The target was a 3'(2'),5-bisphosphonucleoside 3'(2')-phosphohydrolase from Pseudomonadota, possibly one domain of it: MPVQLTESLLNQLIDIVWEASDVVLRLYQNHFDYSVKSDGSPLTQADLASHEIIVQKLQGLTPDIPIISEENADFEHMEWKNPRQFWLVDPLDGTKEFIHRNGEFTINVALIDEHQPVLGVVAAPALKTLYAGFKKGGAIKLDRAGNKKTFTSLAQPIKAFM

The starting design was an 80-residue helical minibinder: MSFLEKVDAAEDLARKLLFKEKDSPEFEAEVFFLFLAISAAKLNAKIEESGTPLSPEQKKSYEKQKKFLKELIKELEKAQ

Predicted structure:
């Protein structure tokens, strides 16, 4: 059954992604030595912890909605059932940025409906901020201090950027 | 370059834009939604490269995304 796109759903997704963001930030802020390759590296730990928090909480929030996560997607051995709605999760995007410590990494979660993102959240843990919004309902930018910026319309970003 | 590689490059450029100071709230919102749209295109590219058949609806959406992303990549590269 398709889930309805409500502010309550978006707010709960925001809370889930904030929790994952806090864990990733804690692991990012710890001192670590990348000269030793291991499965227990802070990068691997942050990616896995973000994945597990988001997947567990989304399963509780919307148990009938499938979840595709970049962490465990195996399309070669996966039976893809082409669900109408599913969560698309990238628990840590920007791994080079994480390793090089420039802070430019994100957590991305989107609800896909009929092959398009219809709502989502993008968190920037090192900035303690996130973006959240509906495709047709606008977006907000939040920080951990409670400051909020609301966007009510879309421009043409490439032309404005040029 | 494969389409997936192009999508990865577009994601990197959009991430850089997300962290830059934006000229307007409207542009900032469009960068956010663009970043989400690139994530969906990345999934479709991975499904296609795996050999899994796309539905007619996925294929139609994917071809539109491919055309849009090719033009977007050109414009983002010029902006750097």
């Amino acid at each position: 059954m398709p889930v309805q796109l409500t502010e309550s759903l978006l707010n709960q997704l925001i809370d889930i992604v904030w929790e994952a963001s806090d864990v990733v930030l804690r692991l990012y802020q710890n001192h670590f030595d990348y000269s030793v390759k291991s499965d227990g590296s802070p990068l691997t730990q942050a990616d896995l912890a973000s994945h597990e928090i988001i997947v567990q909480k989304l399963q509780g929030l919307t148990p009938d909605i499938p979840i595709i996560s970049e962490e465990n997607a195996d399309f070669e051995h996966m039976e893809w059932k082409n669900p109408r709605q599913f969560w698309l999760v990238d628990p840590l995007d920007g791994t080079k940025e994480f390793i090089h410590r420039n802070g430019e990494f994100t957590i991305n979660v989107a609800l896909i409906d009929e092959h398009q993102p219809v709502l989502g959240v993008v968190a920037a843990p090192a900035l303690k901020t996130l973006y959240a919004g509906f495709k047709k309902g606008g977006a907000i930018k939040l920080d951990r201090a409670g400051n909020k910026k609301t966007f009510t319309s879309l421009a043409q970003p490439i032309k404005a950027f040029m | 370059m494969s389409f997936l590689e192009k999508v990865d490059a577009a994601e990197d450029l959009a991430r850089k834009l997300l962290f830059k100071e934006k000229d307007s709230p409207e542009f900032e919102a469009e960068v956010f939604f663009l970043f989400l749209a690139i994530s969906a295109a990345k999934l479709n590219a991975k499904i296609e490269e795996s050999g899994t058949p796309l539905s007619p609806e996925q294929k139609k959406s994917y071809e539109k995304q491919k055309k849009f992303l090719k033009e977007l990549i050109k414009e983002l590269e010029k902006a750097q």

The site was a largely hydrophobic face of target strands, including L88, P117, V122 and Y131, bordered by loops and charged residues. The binder laid its second helix across this face, while its first helix reached toward the target's D93 and E104. All structures and binding effects described here were computed, not measured. Each candidate was made from, and compared with, the working design, meaning the best so far; substitutions always refer to the binder.

## Candidate 1

In L17G+F19Y, L17 had no lasting target contact, whereas F19 lay against the target's E104, T106, A124 and L127. The modelled interface deteriorated. Y19 hydrogen-bonded to the target backbone at G103 and F105 but left T106. The hydroxyl may have displaced the ring, or glycine may have loosened the helix.

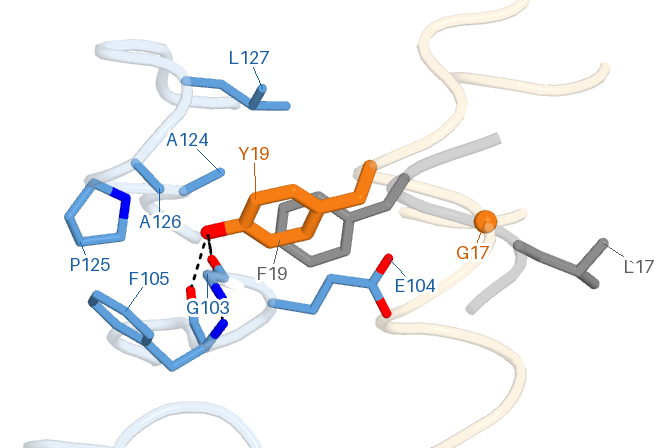
F19Y and L17G near target G103, F105 and L127, with old side chains gray, new ones orange and target residues blue. Dashes in these pictures mark polar contacts in a single prediction; only those that persist from model to model count as bonds in the text.

## Candidate 2

A40V+K42H+Q58H replaced an alanine beside target P117, a lysine paired with target E70 and a glutamine against target H115. Predicted binding was essentially unchanged, and the starting design stayed. V40 added target I112, H58 kept its neighbor, and H42 gave up the salt bridge, which therefore seemed dispensable or easily offset.

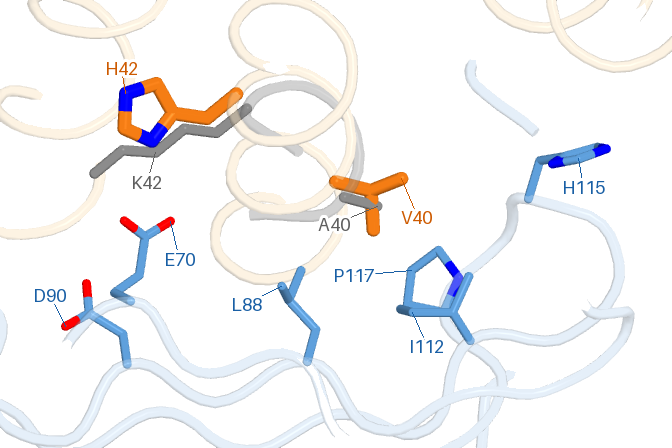
A40V and K42H with target E70, I112 and P117.

## Candidate 3

L18E+F35L+I47L altered three hydrophobic contacts: L18 with target Y131, F35 with target T106, N108 and V122, and I47 with target F75 and W80. The combination was expected to hurt badly. The binder could not be placed reliably, so its contacts offered no explanation, though a charge in place of a packed leucine was a plausible liability.

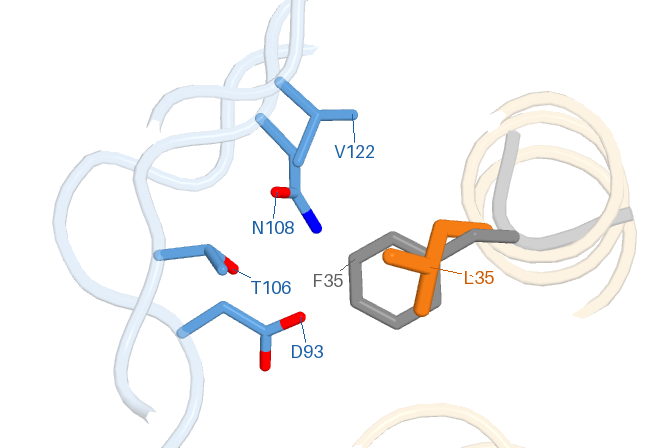
F35L with target T106, N108 and V122.

## Candidate 4

Before F27W+L36W+Q58L, F27 had no regular partner, L36 sat on the target's P117, G120 and V122, and Q58 met its H115. This candidate was predicted to bind more weakly. W36 spread toward target F134 and K135, the binder's F33 lost target G133, and L58 left H115. Tryptophan probably crowded its neighbors despite touching more surface.

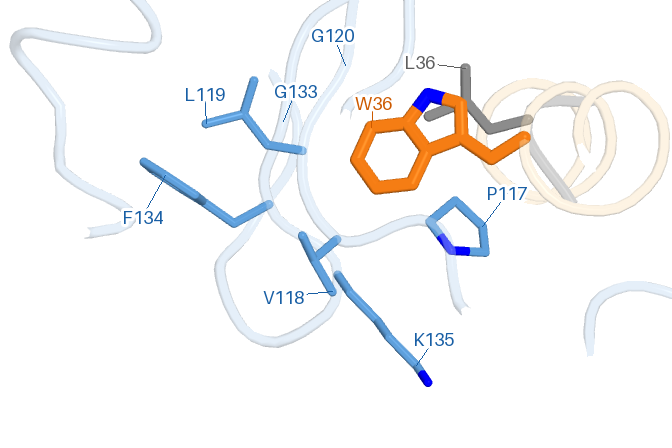
L36W among target P117, G120, F134 and K135.

## Candidate 5

L18F+S39L changed the leucine on target Y131 and a serine that only grazed target L88 and N108. The modelled interface improved, and this became the working design. F18 reached target T106 and V122 as well as Y131, while L39 settled against L88, N108 and V109. Both likely filled spare room with nonpolar surface, although their shares could not be separated.

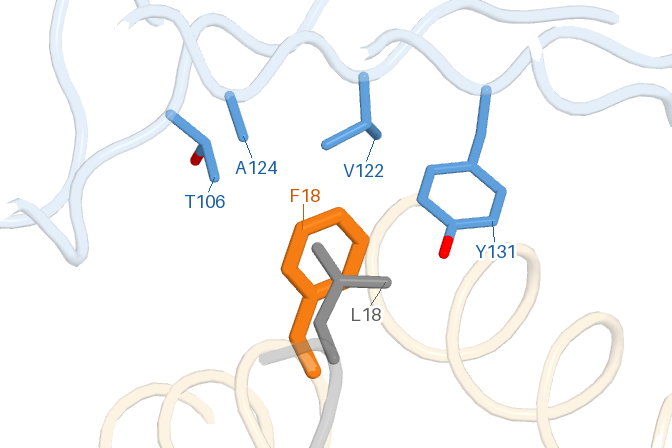
L18F with target T106, V122 and Y131.

## Candidate 6

E30Y+F35T+L36T involved E30, at the fringe of target P157, along with F35 on target T106, N108 and V122 and L36 on target P117 and G120. Much weaker binding was predicted. Y30 found target F161, but T35 retained only N108, and T36 traded G120 for A110. Threonine, being short, polar and a poor helix former, probably suited this hydrophobic stretch badly.

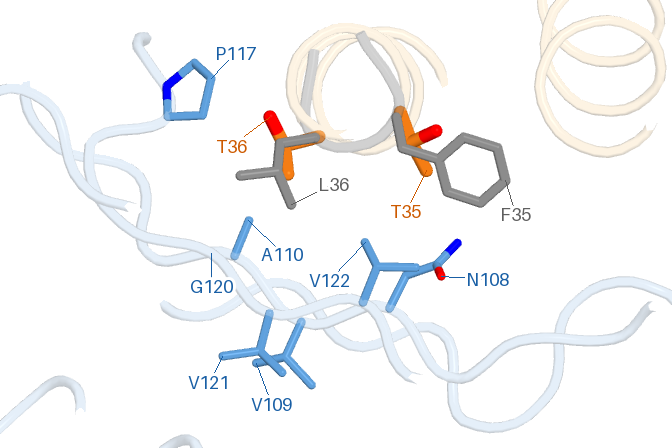
L36T and F35T with target N108, A110, P117 and V122.

## Candidate 7

P25D+L34V replaced a proline resting on target F151 and a leucine just brushing target I158. The modelled interface held about level, and neither was kept. D25 formed a salt bridge with target K149, and V34 met I158 as the binder's F33 lost it. An exposed ion pair often gains little, because water already satisfies both charges.

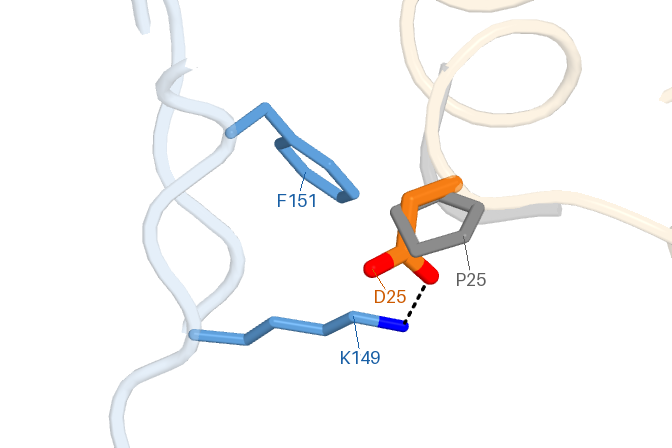
P25D beside target K149 and F151.

## Candidate 8

F32L+L36F+K42E changed F32, nestled between the target's G120–V122, Y131–G133 and A139, plus L36 on target P117 and G120 and K42, the partner of target E70. The modelled interface deteriorated severely, and no dependable binding arrangement emerged. Lost ring packing at 32, crowding at 36 and charge repulsion at 42 were all possible causes.

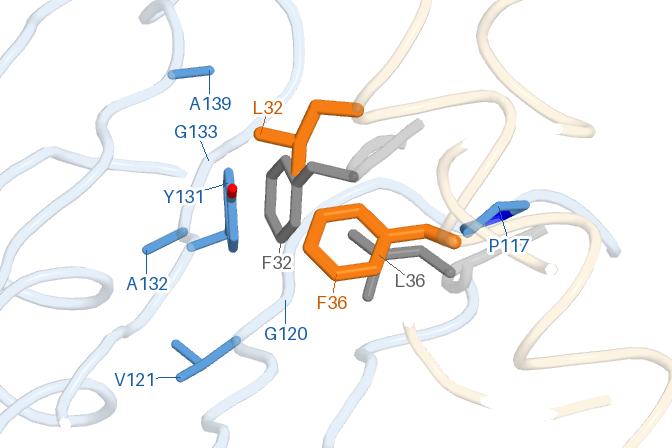
F32L and L36F with target P117, G120, Y131 and A139.

## Candidate 9

In F19I+E28W+E57Y, F19 had covered the target's E104–T106, A124 and L127, and E57 had no stable partner. E28 had hydrogen-bonded to target Y131 and paired with target K141 and K149. These substitutions were expected to hurt considerably. I19 fell short of A124 and L127, W28 forfeited the polar bonds, and Y57 met target H115. Either loss could have outweighed that peripheral gain.

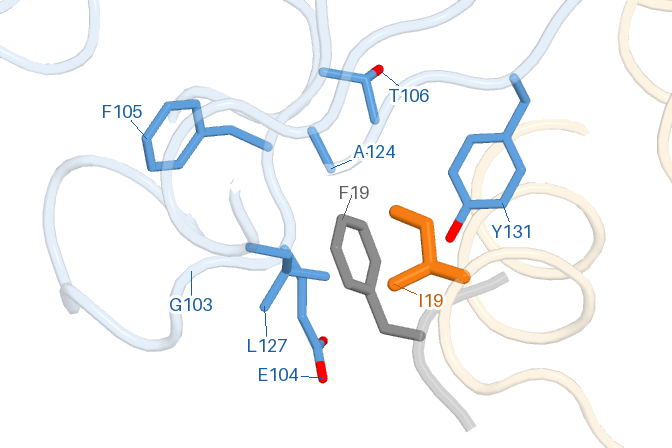
F19I with target E104, T106, A124 and L127.

## Candidate 10

F18W+I47Y+K64M enlarged F18, on target T106, V122 and Y131, and I47, on target F75 and W80, and replaced a lysine skimming target A160. The candidate was predicted to bind far more weakly. W18 hydrogen-bonded to Y131 but left V122, Y47 exchanged W80 for target M78, and M64 stayed marginal. The bulkier rings may have outgrown their spaces.

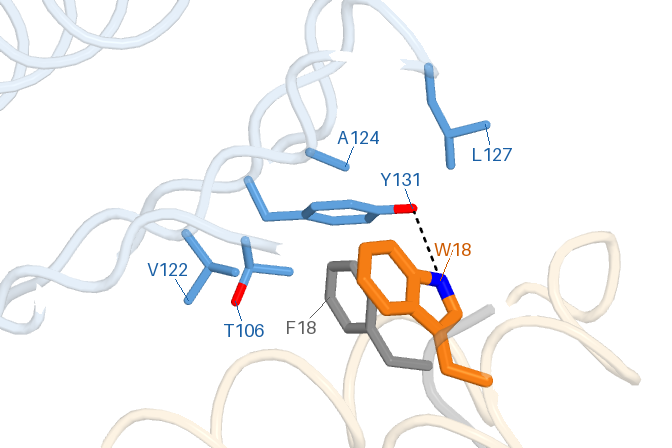
F18W with target T106, V122, A124 and Y131.

## Candidate 11

Ahead of A29G+F33Y+F68Y, A29 touched the target's F151, F33 its F134, A139, L154 and I158, and F68 its P157 and F161. The modelled interface deteriorated. Both tyrosines hydrogen-bonded to the target backbone, but Y33 lost L154 and G29 hardly reached F151. The new bonds apparently did not repay the lost packing or glycine's added flexibility.

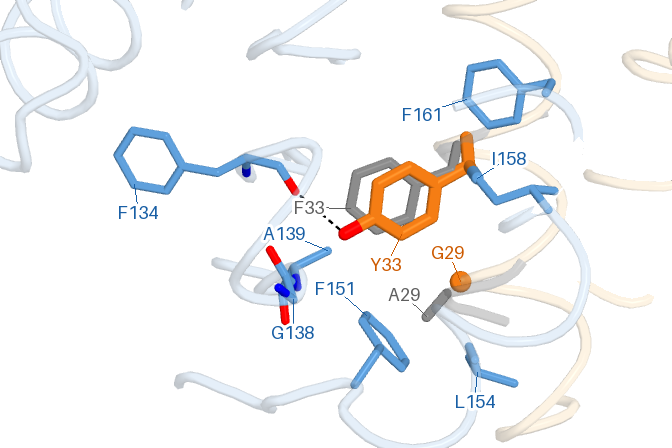
F33Y and A29G with target F134, A139, F151 and L154.

## Candidate 12

A40Y+F68E replaced an alanine scarcely reaching target L88, I112 and P117 and the phenylalanine on target P157 and F161. No appreciable change in binding was predicted, so the working design stood. Y40 filled the space between target F86, L88, I112 and H115–P117, while E68 lay by A160 and F161. A gain at 40 might have cancelled a loss at 68, or both might have mattered little.

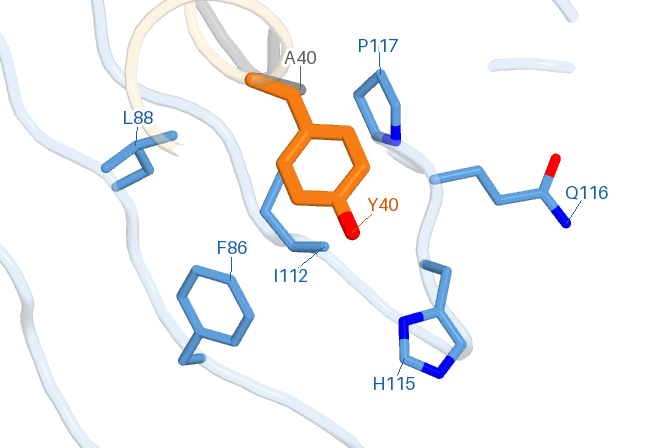
A40Y among target F86, L88, I112 and P117.

## Candidate 13

With E26K+I47L, the outgoing residues were a glutamate in faint contact with target S153 and the isoleucine on target F75 and W80. The pair was expected neither to help nor to hurt, and was left behind. K26 had no persistent contact, and L47 kept both aromatic partners. Leucine thus seemed an unlikely cause of candidate 3's outcome.

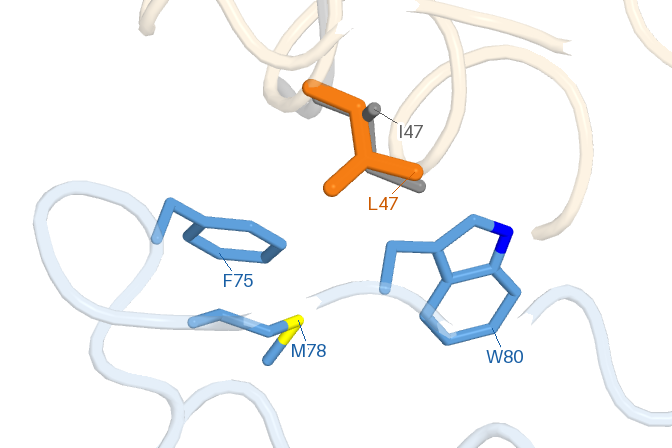
I47L with target F75, M78 and W80.

## Candidate 14

A37E+A40Y+K42R changed A37, next to target F161, the loosely fitting A40, and K42, paired with target E70. It was predicted to bind more tightly and became the working design. E37 formed a salt bridge with target K135, Y40 lay along target L88, I112 and H115–P117, and R42 only skirted E70. Filling the gap and pairing with K135 probably contributed, but candidate 12 cautioned against crediting tyrosine alone.

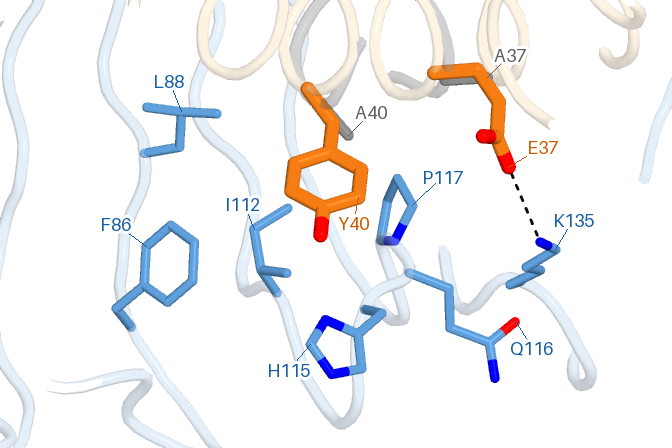
A40Y and A37E with target L88, I112, P117 and K135.

## Candidate 15

F19T+F32M removed two rings, one from target E104, T106, A124 and L127, the other from the hollow around target G120 and G133. The modelled interface deteriorated sharply. T19 held only E104 and L127, and M32 only target V122, Y131 and A132. Neither side chain appeared able to reproduce the broad, flat contact of phenylalanine.

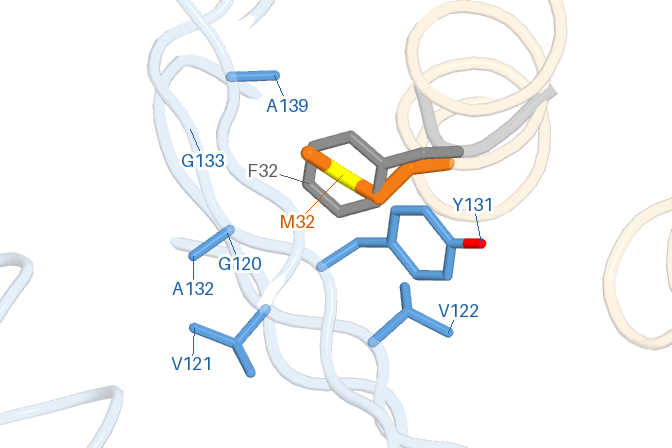
F32M with target G120, V122, Y131 and G133.

## Candidate 16

F19T+F68E took away the same ring at 19, now together with the one against target A160 and F161. A large loss of affinity was predicted. T19 again missed target T106 and A124, while E68 kept F161. Since F68E had been tolerated alongside A40Y in candidate 12, F19T was the likelier cause.

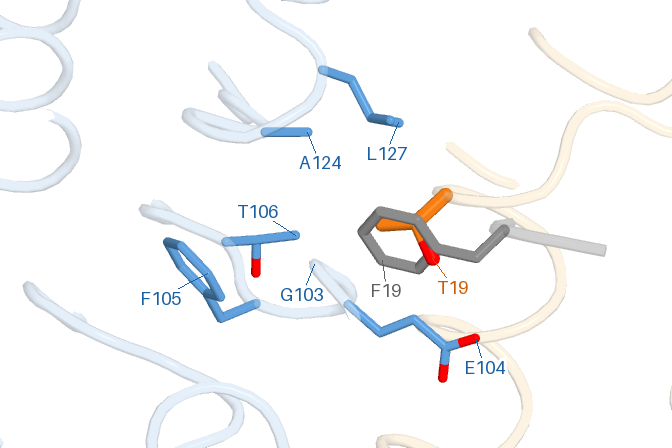
F19T with target E104, T106, A124 and L127.

## Candidate 17

E11K+K46R reversed a charge lying close to the target's like-charged D93 and replaced a lysine that paired with target E70 and leaned on F75. This was expected to hurt. K11 formed salt bridges with target D90 and D93, and R46 kept the lysine's partners. These contacts did not explain the outcome, although the binder's R15 lost a backbone hydrogen bond to target E104.

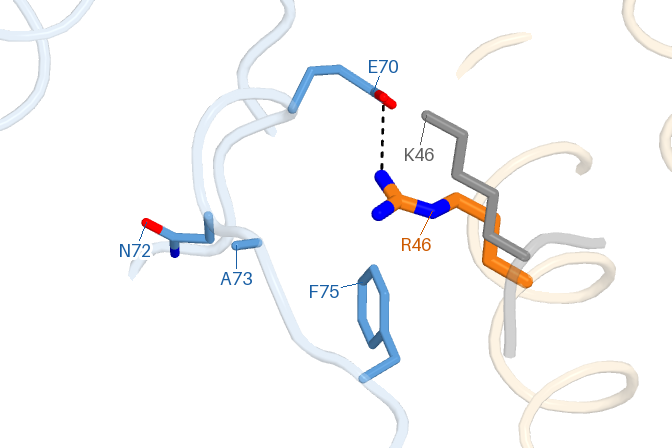
K46R with target E70 and F75.

## Candidate 18

In F19L+E30V, F19 had spanned target E104, T106, A124 and L127, while E30 had run along target L154 and Q156–I158, hydrogen-bonding to the Q156 backbone. The candidate was predicted to bind much more weakly. L19 lost T106 and A124, and V30 retained only I158. Both shorter side chains probably left target surface uncovered.

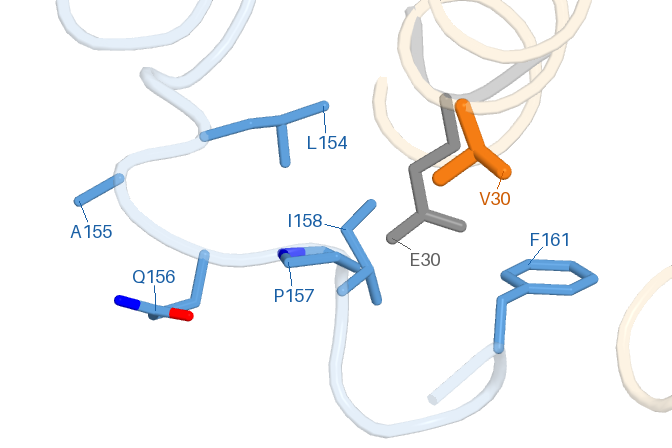
E30V with target L154, Q156, P157 and I158.

## The final design

The best design overall was candidate 14, carrying L18F+A37E+S39L+A40Y+K42R: MSFLEKVDAAEDLARKLFFKEKDSPEFEAEVFFLFLEILYARLNAKIEESGTPLSPEQKKSYEKQKKFLKELIKELEKAQ

It was predicted to bind far more tightly than the starting design, with a confidently modelled interface.

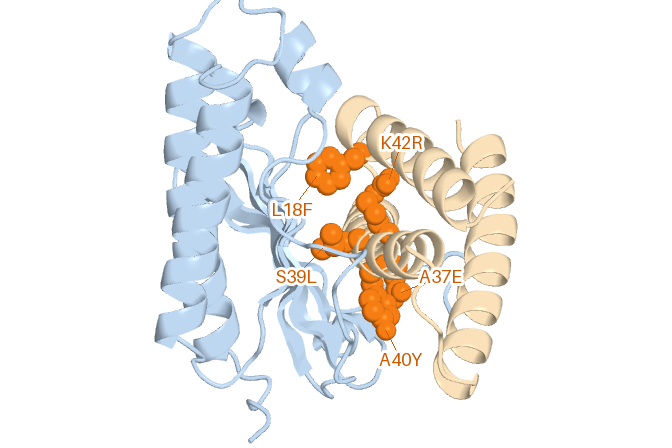
The final complex, with the target pale blue, the binder pale orange and side chains that differ from the start as orange spheres.

## What the target wants

The predictions favored a hydrophobic core of well-fitted side chains, though substitutions always came in groups and individual roles remained inferences. Phenylalanine at binder position 19, over target T106 and A124, had the strongest support, since every candidate replacing it fared worse. The predictions also favored phenylalanine at 32, between the target's G120 and G133, and at 18, 33 and 35, with leucine at 36 near target P117. Beside target L88 there was room for leucine at 39 and tyrosine at 40, while 47 accepted isoleucine or leucine.

Around that core, the favored design had glutamates at 28, facing target Y131, K141 and K149, at 30, along the target's Q156 loop, and at 37, facing target K135. Position 42 did not appear to need its salt bridge.

The predictions argued against shrinking the core rings, putting tryptophan at 18 or 36, and introducing glycine into the helices. Extra hydrogen bonds or salt bridges were no guarantee of a better modelled interface, particularly when they came at the cost of packing.